Target: small ribosomal subunit protein bS20, from Bacteria: MANIKSAKKRAKQSEKNRIQNLSRKTAIKTAVKKVLVAIDKKTSIEETQALLSDVAAKLARAKGKNLIHRNTASRKLSRLAKRVNKFVTEQSAQA

Starting nanobody, numbered sequentially along the chain: QVQLVESGGGLVQAGGSLRLSCAASGISFSSSPMAWYRQDPGKQRALVARIFQFGGANYDDSVKGRFTISRDNAKNTVHLQMNSLKPEDTAVYYCNALDLARVGEYWGQGTQVTVSS

In silico complex, binder last:
Amino acid sequence: MANIKSAKKRAKQSEKNRIQNLSRKTAIKTAVKKVLVAIDKKTSIEETQALLSDVAAKLARAKGKNLIHRNTASRKLSRLAKRVNKFVTEQSAQA
Amino acid sequence: QVQLVESGGGLVQAGGSLRLSCAASGISFSSSPMAWYRQDPGKQRALVARIFQFGGANYDDSVKGRFTISRDNAKNTVHLQMNSLKPEDTAVYYCNALDLARVGEYWGQGTQVTVSS
């Protein structure tokens, strides 16, 4: 009886954790897509930088929770930041 | 080794002004977006203002026209000038930094701002 009750509690907590981690990974993918769409549509420099900052925060939090390896987080953010920097430079030159 | 140290909080009457400061160390400050968040009791931290490494700022609608975020890259400081303060601005204010190179998010200890009616 106590063994079954303890196993049910652990199973419920494990499922809650799985749903949360999937949600965090999905949010990162969505945030990255928002940056890429903003660049493609030539959205304002301020909005695009704000979207990059959101990706950076989400990646930092995921790294801290061991949801992604530090090298993967660094590579993803570096590549995205380079594209944003190019966009900012190009938009500033047009102004 | 990253430290964000806030100062400038306190008690002020409605309509008054305060200037918050955040001194940063251990980050590449000139290439880091900096922000101020605030937290009401029992609620999540909410963005108040962010200043980007190339300039430009983004503000929550509730503070536009009253608050100004600024940065001094020579002194590694970010400031929040808060004018026309209202009782609803009462909160703990936190400095935030995003280190794009290390993929890090850092927070200060917070400074209390209390606006009395």

Every structure and every binding effect described here was computed; none was measured.

## Leu100→Arg

The first design changed one residue in the third CDR loop of the starting nanobody. Leu100 packed against the target's Leu77, one nonpolar side chain on another. The replacement, arginine, is longer and carries a positive charge.

The Leu100→Arg variant was predicted to show poorer binding, so the starting nanobody remained the best design so far. Arg100 still lay against the target's Leu77, but elsewhere the binder's Arg50 lost its packing on the target's Ser53. The likely reason is that a charged side chain is a poor match for a leucine, even when the two stay in touch.

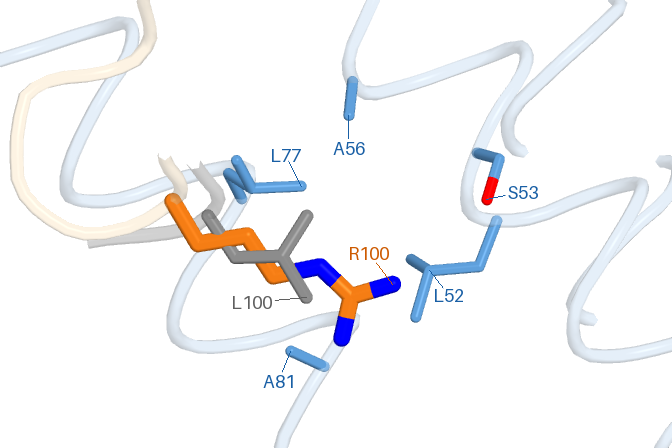
Close-up of Leu100→Arg, with the old side chain in gray, the new one in orange, and the target's Leu52, Ser53, Ala56, Leu77 and Ala81 in blue. Only one of the repeated predictions is pictured each time, with dashes for its possible hydrogen bonds; the text counts only contacts that most of the models share.

## Asn58→Met

The next design returned to the starting nanobody and changed Asn58, near the end of the second CDR loop. Asn58 made no lasting contact with the target. Methionine is similar in reach but nonpolar and flexible.

Asn58→Met in the binder: likely a better binder than the best design so far, according to the computation. The replacement was kept and carried into the designs that followed. Met58 packed on the target's Ala50. Nearby, the binder's Phe54 gained a backbone hydrogen bond to Gln49 and packing on Val84 and Val88. The probable gain is a nonpolar side chain resting on an alanine where a polar one had found no partner.

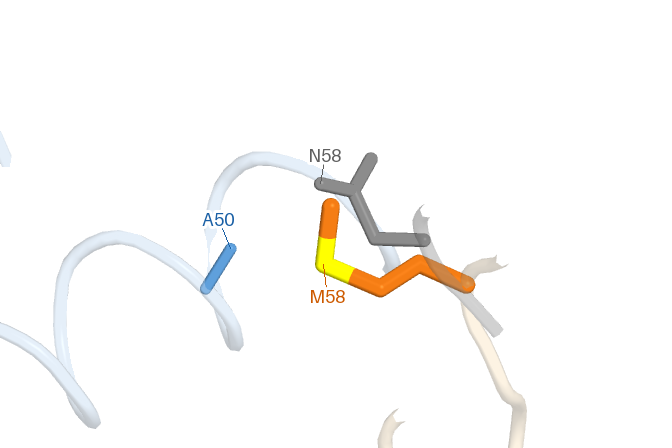
Close-up of Asn58→Met beside the target's Ala50.

## Phe52→Tyr with Gly104→Asp

This design made two replacements on top of Met58. Phe52, in the second CDR loop, packed on the target's Glu46, Gln49 and Ala50. Gly104, in the third, only brushed Ala60. Tyrosine adds a hydroxyl to the ring at 52, while aspartate brings a negative charge to 104.

Set against the best design so far, the double variant was predicted to be inferior in binding, and neither replacement was kept. Tyr52 packed on Ala50 and Ser53 but gave up Glu46 and Gln49. Asp104 formed a salt bridge with the target's Lys63, and the binder's Tyr37 and Glu105 both made contacts with Arg61. Against that, Arg50 lost Ser53, and Phe54 lost its backbone hydrogen bond to Gln49 and its packing on Val84. The new charge pairing probably did not repay those losses, though the two replacements cannot be judged separately.

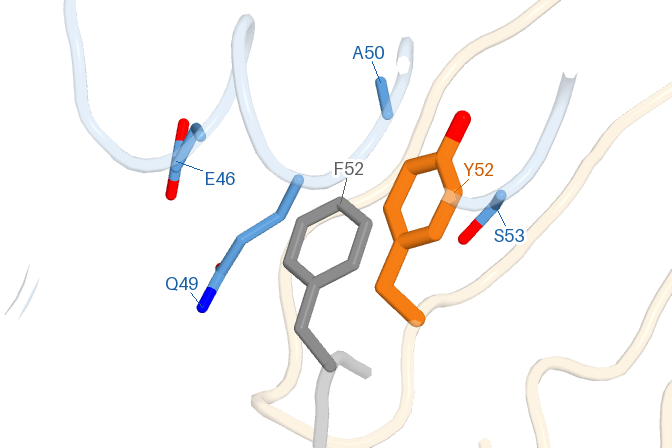
Close-up of Phe52→Tyr with the target's Glu46, Gln49, Ala50 and Ser53.

## Gly56→Arg

Gly56 sits in the second CDR loop, between Phe54 and Met58. Having no side chain, it made no steady contact with the target. The replacement put a long, positively charged arginine there.

On this prediction, Gly56→Arg would make binding much weaker, and glycine stayed. Arg56 did find a contact of its own, packing on the target's Ile45. Meanwhile Phe52 lost its packing on Glu46, and Phe54 lost both its backbone hydrogen bond to Gln49 and its packing on that residue. The likely cause is bulk: a large side chain at this point seems to disturb the two phenylalanines beside it.

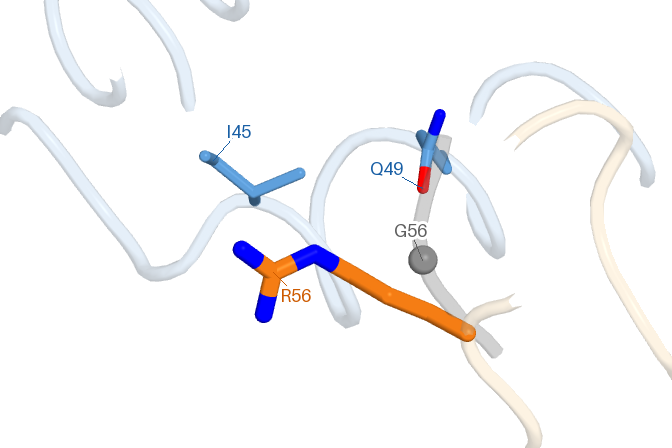
Close-up of Gly56→Arg with the target's Ile45 and Gln49.

## Gln53→Thr with Phe54→Gly

Two neighbors in the second CDR loop changed together. Gln53 came only loosely near the target's Gln49 and Leu52. Phe54 was much more engaged: it packed on Gln49, Val84, Asn85 and Val88, and its backbone hydrogen-bonded to Gln49. Threonine shortens the first side chain, and glycine removes the second.

The variant carrying both was predicted to show poorer binding, and the best design so far was unchanged. Neither Thr53 nor Gly54 held a steady contact with the target, and Gly55 lost its own backbone hydrogen bond to Gln49. Losing the large aromatic side chain is the likelier source of the harm, but the pairing leaves that unproven.

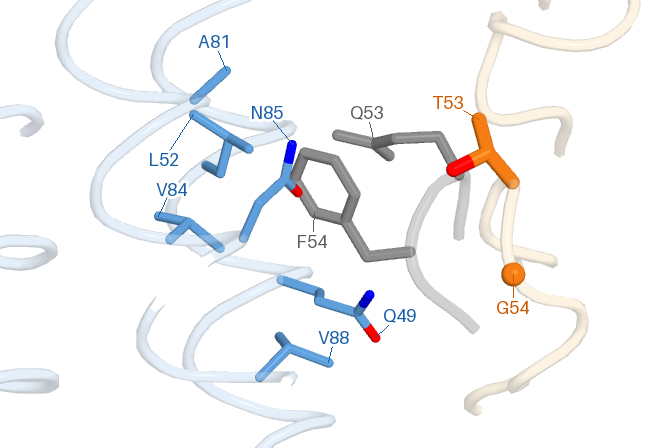
Close-up of Phe54→Gly and Gln53→Thr with the target's Gln49, Leu52, Ala81, Val84, Asn85 and Val88.

## Arg50→Tyr

Arg50 opens the second CDR loop and packed on the target's Ser53. The replacement exchanged its flexible, positively charged side chain for an aromatic ring with a hydroxyl.

Arg50→Tyr in the binder: likely a much poorer binder than the best design so far, on the computed evidence. Arginine was retained. The modelling did not settle on a dependable placement for this variant, so there are no new contacts to interpret. The single contact of Arg50 with Ser53 does not by itself explain so large a predicted loss.

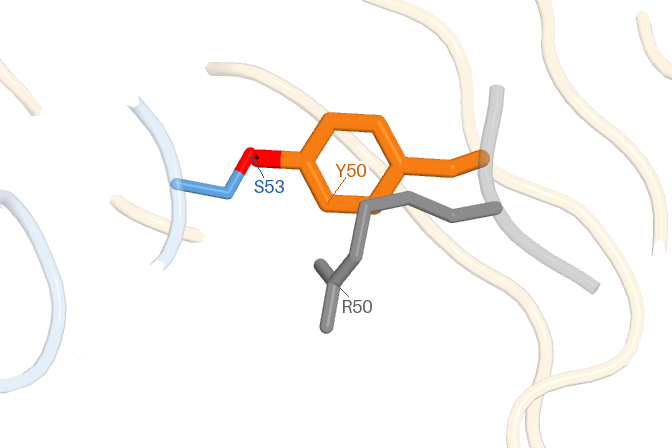
Close-up of Arg50→Tyr with the target's Ser53.

## Phe54→Leu with Gly104→Arg

Here Phe54, with its packing on Gln49, Val84, Asn85 and Val88 and its backbone hydrogen bond to Gln49, became leucine, which is nonpolar but smaller and not aromatic. At the same time Gly104, close to the target's Ala60, became arginine.

Set against the best design so far, this variant was predicted to be indistinguishable in binding, and the replacements were not carried forward. Leu54 kept the backbone hydrogen bond and the packing on Gln49, Asn85 and Val88, losing only Val84. Arg104 packed on the target's Lys63 despite the like charges. Leucine probably preserved enough nonpolar surface here, although one replacement could be masking the effect of the other.

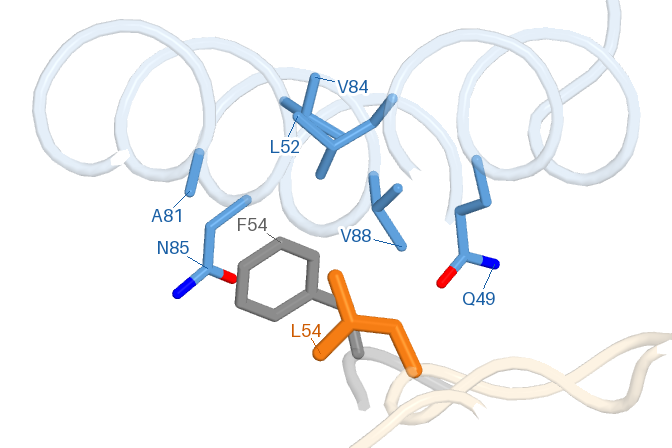
Close-up of Phe54→Leu with the target's Gln49, Leu52, Ala81, Val84, Asn85 and Val88.

## Gly55→Leu with Gly104→Pro

This design replaced two glycines. Gly55, in the second CDR loop, made a backbone hydrogen bond to the target's Gln49. Gly104, in the third, lay near Ala60. Leucine adds a sizable nonpolar side chain, and proline stiffens the backbone.

On this prediction, the pair would make binding much weaker, so both glycines stayed. No trustworthy arrangement of the complex emerged, and the new contacts cannot be described. Added bulk at 55, reduced flexibility at 104, or both may be to blame; the result does not separate them.

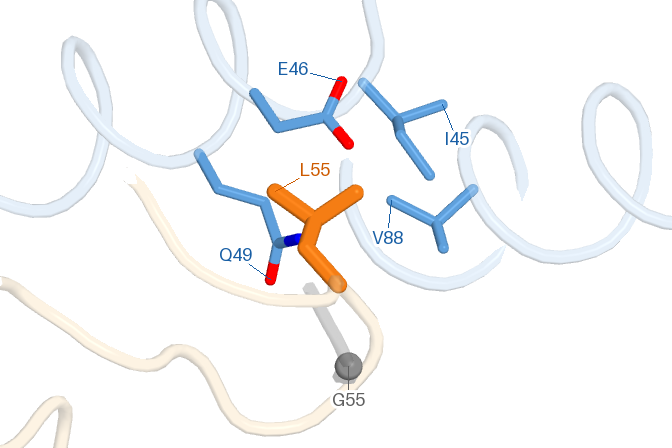
Close-up of Gly55→Leu, with the variant laid onto the earlier design's pose, and the target's Ile45, Glu46, Gln49 and Val88.

## Ala101→Thr

Ala101 lies in the third CDR loop, where it just reached the target's Ser74. Threonine is slightly larger and adds a hydroxyl.

The Ala101→Thr variant was predicted to show essentially unchanged binding, and alanine was kept. The backbone of residue 101 now hydrogen-bonded to Ser74. That extra bond brought no predicted advantage, perhaps because the change in side-chain size was so modest.

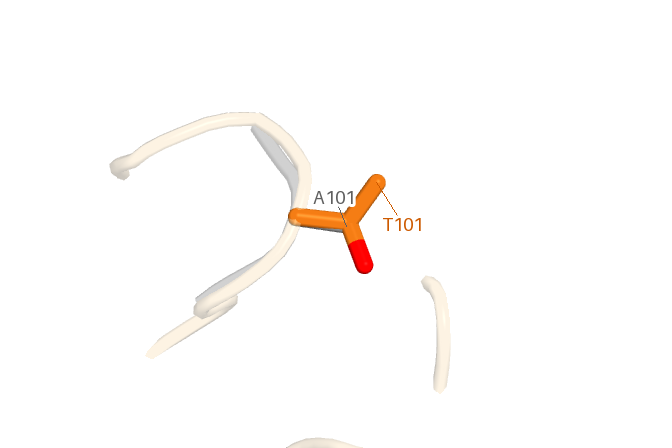
Close-up of Ala101→Thr, where no target residue is close enough to be drawn.

## Leu98→Pro

Leu98, early in the third CDR loop, packed on the target's Ser53 and Ala57. The replacement, proline, is also nonpolar, but its ring restricts the backbone.

Leu98→Pro in the binder: likely a much poorer binder than the best design so far, by this prediction. Leucine stayed in place. The computed complex was too uncertain for its contacts to be read. A plausible reason is that proline both shortens the side chain's reach and limits the shapes the loop can take.

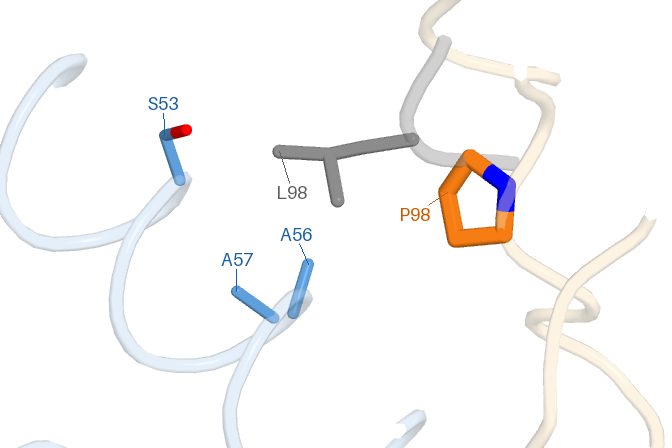
Close-up of Leu98→Pro with the target's Ser53, Ala56 and Ala57.

## Pro33→His with Met34→Leu

Two adjacent residues in the first CDR loop changed together. Pro33 approached the target's Ser53 without settling on it, and Met34 had no steady contact. Histidine offers a polar aromatic ring, while leucine exchanges one nonpolar side chain for another.

Set against the best design so far, the double variant was predicted to be superior in binding. Both replacements joined Met58 in the new best design. His33 packed on the target's Gln49 and Ser53, while Leu34 still made no steady contact. Met58 moved its packing from Ala50 to Glu46, and Arg50 lost Ser53. A polar ring suits the polar Gln49 and Ser53, which may account for the gain, but Leu34 was never tested apart from His33.

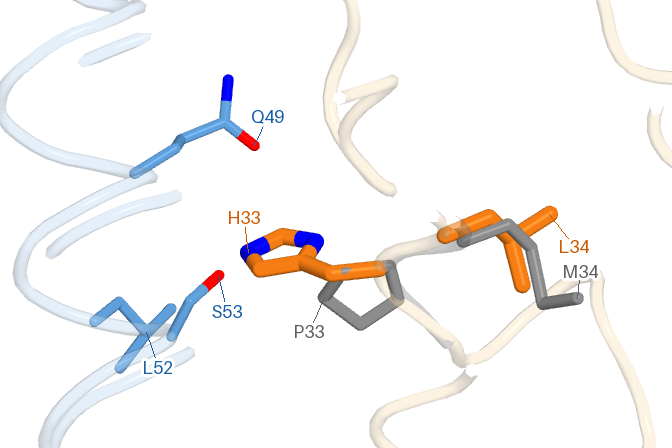
Close-up of Pro33→His and Met34→Leu with the target's Gln49, Leu52 and Ser53.

## Gln53→Thr with Gly56→Arg

Both changes fell in the second CDR loop. Gln53 lightly touched the target's Gln49, and Gly56 sat close to Glu46. Threonine is the shorter side chain at 53; arginine brings length and positive charge to 56, near an acidic target residue.

On this prediction, the two replacements would make binding much weaker, and neither was adopted. The complex could not be modelled with any assurance, so whether Arg56 reached Glu46 is unknown. The outcome resembles that of Arg56 alone in the earlier background, which again points to bulk at 56, though Thr53 may have contributed.

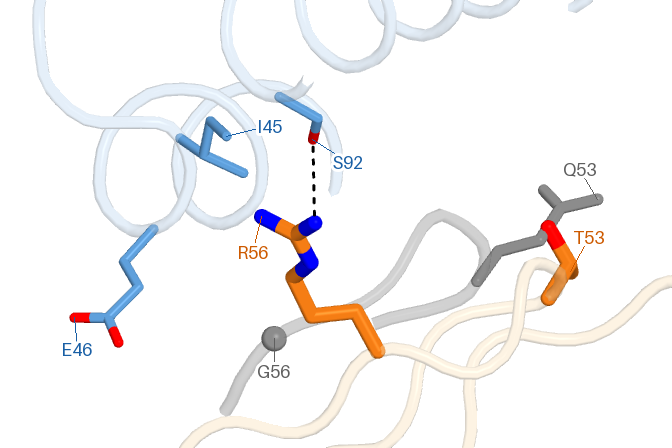
Close-up of Gly56→Arg and Gln53→Thr with the target's Ile45, Glu46 and Ser92.

## Gly104→Lys

Gly104, in the third CDR loop, was near the target's Ala60 but had little hold on it. This time it alone was replaced, by lysine, a long side chain with a positive charge.

The Gly104→Lys variant was predicted to show much poorer binding, and glycine remained. Lys104 hovered near Ala60 and the target's Lys63 without packing firmly on either. Like charges near each other could be unfavorable, but Arg104, when paired with Leu54, had also sat beside Lys63 without a predicted loss. The contacts therefore leave the size of this drop unexplained.

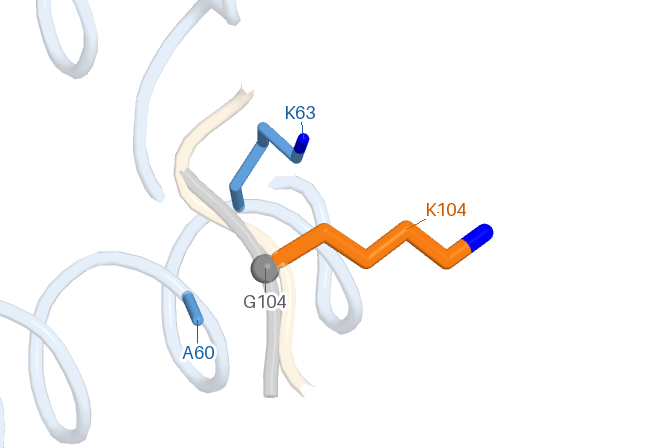
Close-up of Gly104→Lys with the target's Ala60 and Lys63.

## Asp99→Tyr

Asp99, in the third CDR loop, passed close to the target's Leu77. The replacement removed a negative charge and introduced a large aromatic side chain.

Asp99→Tyr in the binder: likely a much poorer binder than the best design so far, the computation suggests. Aspartate was kept. Tyr99 came no closer to a firm contact with Leu77. Around it, Arg50 regained Ser53 and the backbone of Val103 hydrogen-bonded to Ser74, but Arg102 lost its backbone hydrogen bond to Lys63. The larger side chain may have disturbed the loop, although these mixed changes do not fully explain the result.

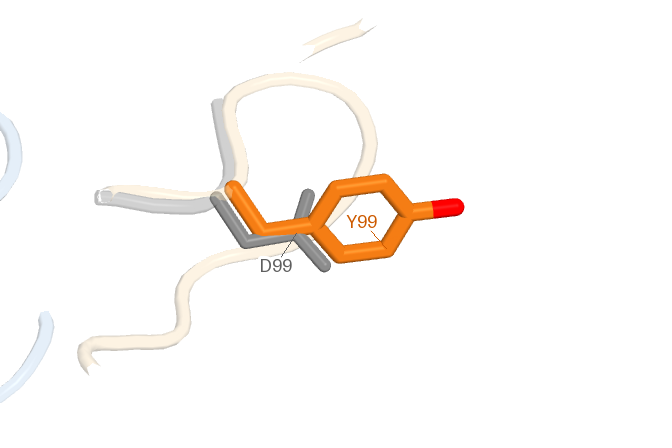
Close-up of Asp99→Tyr, where no target residue is close enough to be drawn.

## Gln53→Tyr with Asp99→Phe

This design placed aromatic side chains in two loops. Gln53, in the second CDR loop, skimmed the target's Gln49; Asp99, in the third, did the same to Leu77.

Set against the best design so far, the variant was predicted to be far inferior in binding, and both original residues stayed. Tyr53 gained no firmer grip on Gln49, and Phe99 remained only loosely near Ala56 and Leu77. Leu100 shifted its packing from Leu77 to Leu52. As with Tyr99, Arg50 regained Ser53, Val103 gained a backbone hydrogen bond to Ser74, and Arg102 lost the one to Lys63. Bulk at 99 is again a reasonable suspect, with the share owed to Tyr53 unknown.

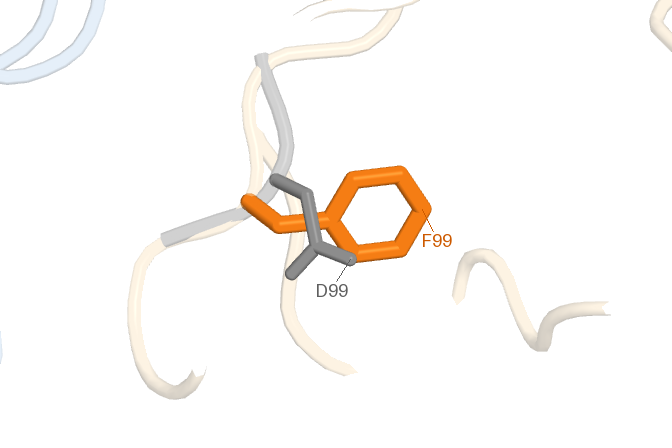
Close-up of Asp99→Phe, where no target residue is close enough to be drawn.

## Leu100→Val

Leu100 returned as the site of change, still packing on the target's Leu77. Valine keeps the nonpolar character but is shorter.

On this prediction, Leu100→Val would make binding weaker, so leucine was retained. Val100 continued to pack on Leu77, while His33, in the first CDR loop, lost its packing on Gln49. The smaller side chain probably fills the space against Leu77 less well.

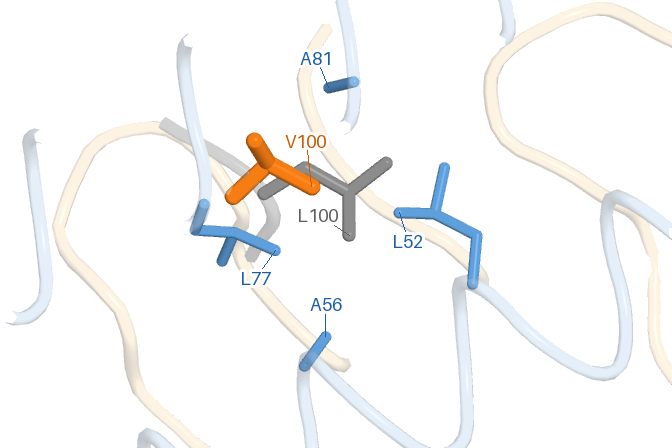
Close-up of Leu100→Val with the target's Leu52, Ala56, Leu77 and Ala81.

## Gly56→Leu

Gly56, next to the target's Glu46, was now replaced by leucine, which is bulky like arginine but uncharged.

The Gly56→Leu variant was predicted to show much poorer binding, and glycine stayed. Leu56 packed on Ile45 and Glu46. In exchange, His33 lost Gln49, and Phe54 lost its backbone hydrogen bond to Gln49 and its packing on Ala81. Since charged and uncharged side chains both fared badly here, size is the likelier problem.

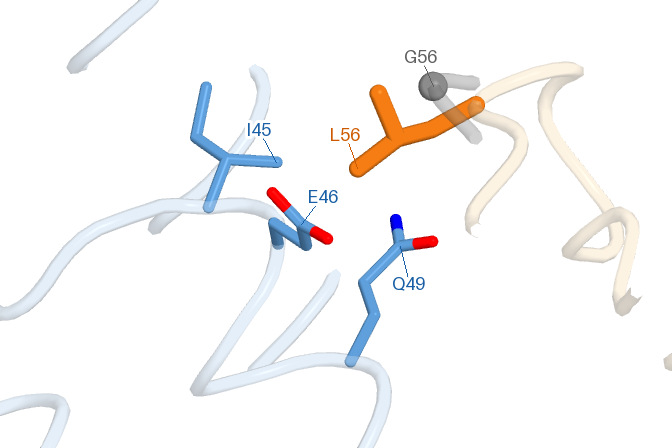
Close-up of Gly56→Leu with the target's Ile45, Glu46 and Gln49.

## Phe54→Leu

Phe54→Leu was now made alone, in the background containing His33, Leu34 and Met58. Phe54 packed on the target's Gln49, Ala81, Val84, Asn85 and Val88, and its backbone hydrogen-bonded to Gln49.

Phe54→Leu in the binder: likely a poorer binder than the best design so far, on this prediction. Phenylalanine was kept. Leu54 held only Asn85 and Val88, and the backbone hydrogen bond was gone. Met58 also lost Glu46, though Arg50 regained Ser53. Leucine's smaller nonpolar surface probably covers this patch less completely.

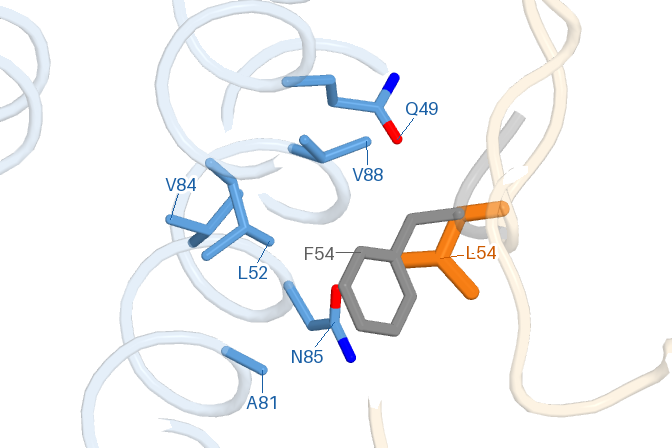
Close-up of Phe54→Leu with the target's Gln49, Leu52, Ala81, Val84, Asn85 and Val88.

## His33→Gln with Phe52→Met

This design changed one residue in each of the first two CDR loops. His33 packed on the target's Gln49 and Ser53, and Phe52 on Glu46, Gln49 and Ala50. Glutamine is polar without a ring; methionine is nonpolar and flexible rather than aromatic.

Set against the best design so far, the pair was predicted to be far inferior in binding, and neither replacement was kept. The binder shifted on the target. Gln33 lay loosely near Leu52, Ala81 and Asn85, Met52 packed on Asn85, and Phe54 lost its backbone hydrogen bond to Gln49 along with its packing on Gln49 and Ala81. Losing two aromatic rings at once probably loosened this side of the interface, but the individual shares are unknown.

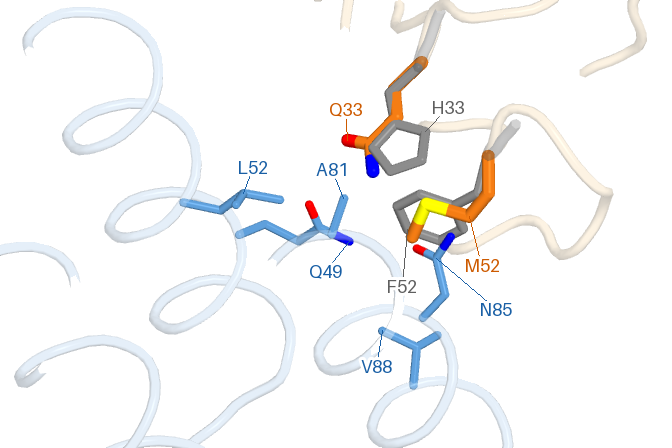
Close-up of Phe52→Met and His33→Gln, with the old binder laid onto the new pose and the target's Gln49, Leu52, Ala81, Asn85 and Val88.

## The best design overall

The best design combined Asn58→Met, Pro33→His and Met34→Leu. It was predicted to bind much more strongly than the starting nanobody, and its modelled interface was well defined.

Final nanobody: QVQLVESGGGLVQAGGSLRLSCAASGISFSSSHLAWYRQDPGKQRALVARIFQFGGAMYDDSVKGRFTISRDNAKNTVHLQMNSLKPEDTAVYYCNALDLARVGEYWGQGTQVTVSS

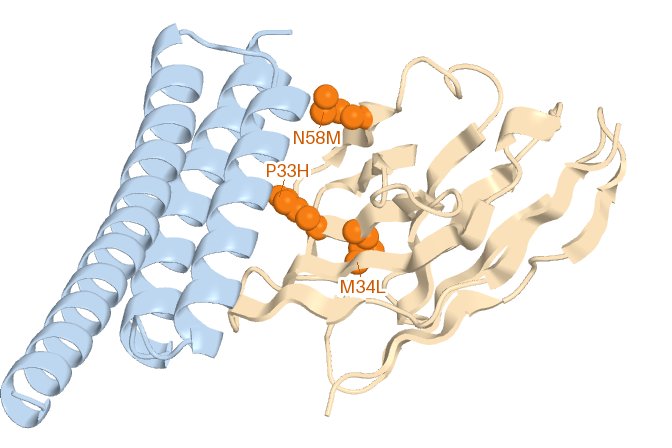
The whole final complex, with the target in pale blue, the binder in pale orange, and the side chains that differ from the start as orange spheres.

## What this target wants from a binder

The predictions favor a nonpolar, partly aromatic surface laid across the target's helices. Phe54 is central, covering Gln49, Ala81, Val84, Asn85 and Val88. Leucine alone was predicted to be weaker there, though it held level in an earlier background alongside Arg104. Phe52 also appears worth keeping, but its tyrosine and methionine replacements were tested only with other changes. Met58 adds useful nonpolar contact, and a polar ring at 33 seems to suit Gln49 and Ser53, with Leu34's share unresolved.

In the third CDR loop, the predictions favor leucine at 100, where both a charged and a shorter side chain fell short, and leucine rather than proline at 98. Val103 packs on Leu59, Ala60, Lys63, Ala73, Ser74 and Leu77, and the backbones of Arg102 and Val103 hydrogen-bond to Lys63; neither residue was varied. Position 101 tolerated threonine.

Some positions matter more than their own contacts suggest. Gly56 should stay small, since both bulky replacements were predicted to cost heavily. Gly55 may need the same care, though it was changed only together with Gly104. Asp99 is best not exchanged for a large aromatic residue, nor Arg50 for tyrosine. At 104, lysine alone was predicted to be very harmful, while the paired changes gave mixed results, so glycine is the cautious choice. Across the run, a new contact, even a salt bridge, was no assurance of better predicted binding when established packing was lost elsewhere.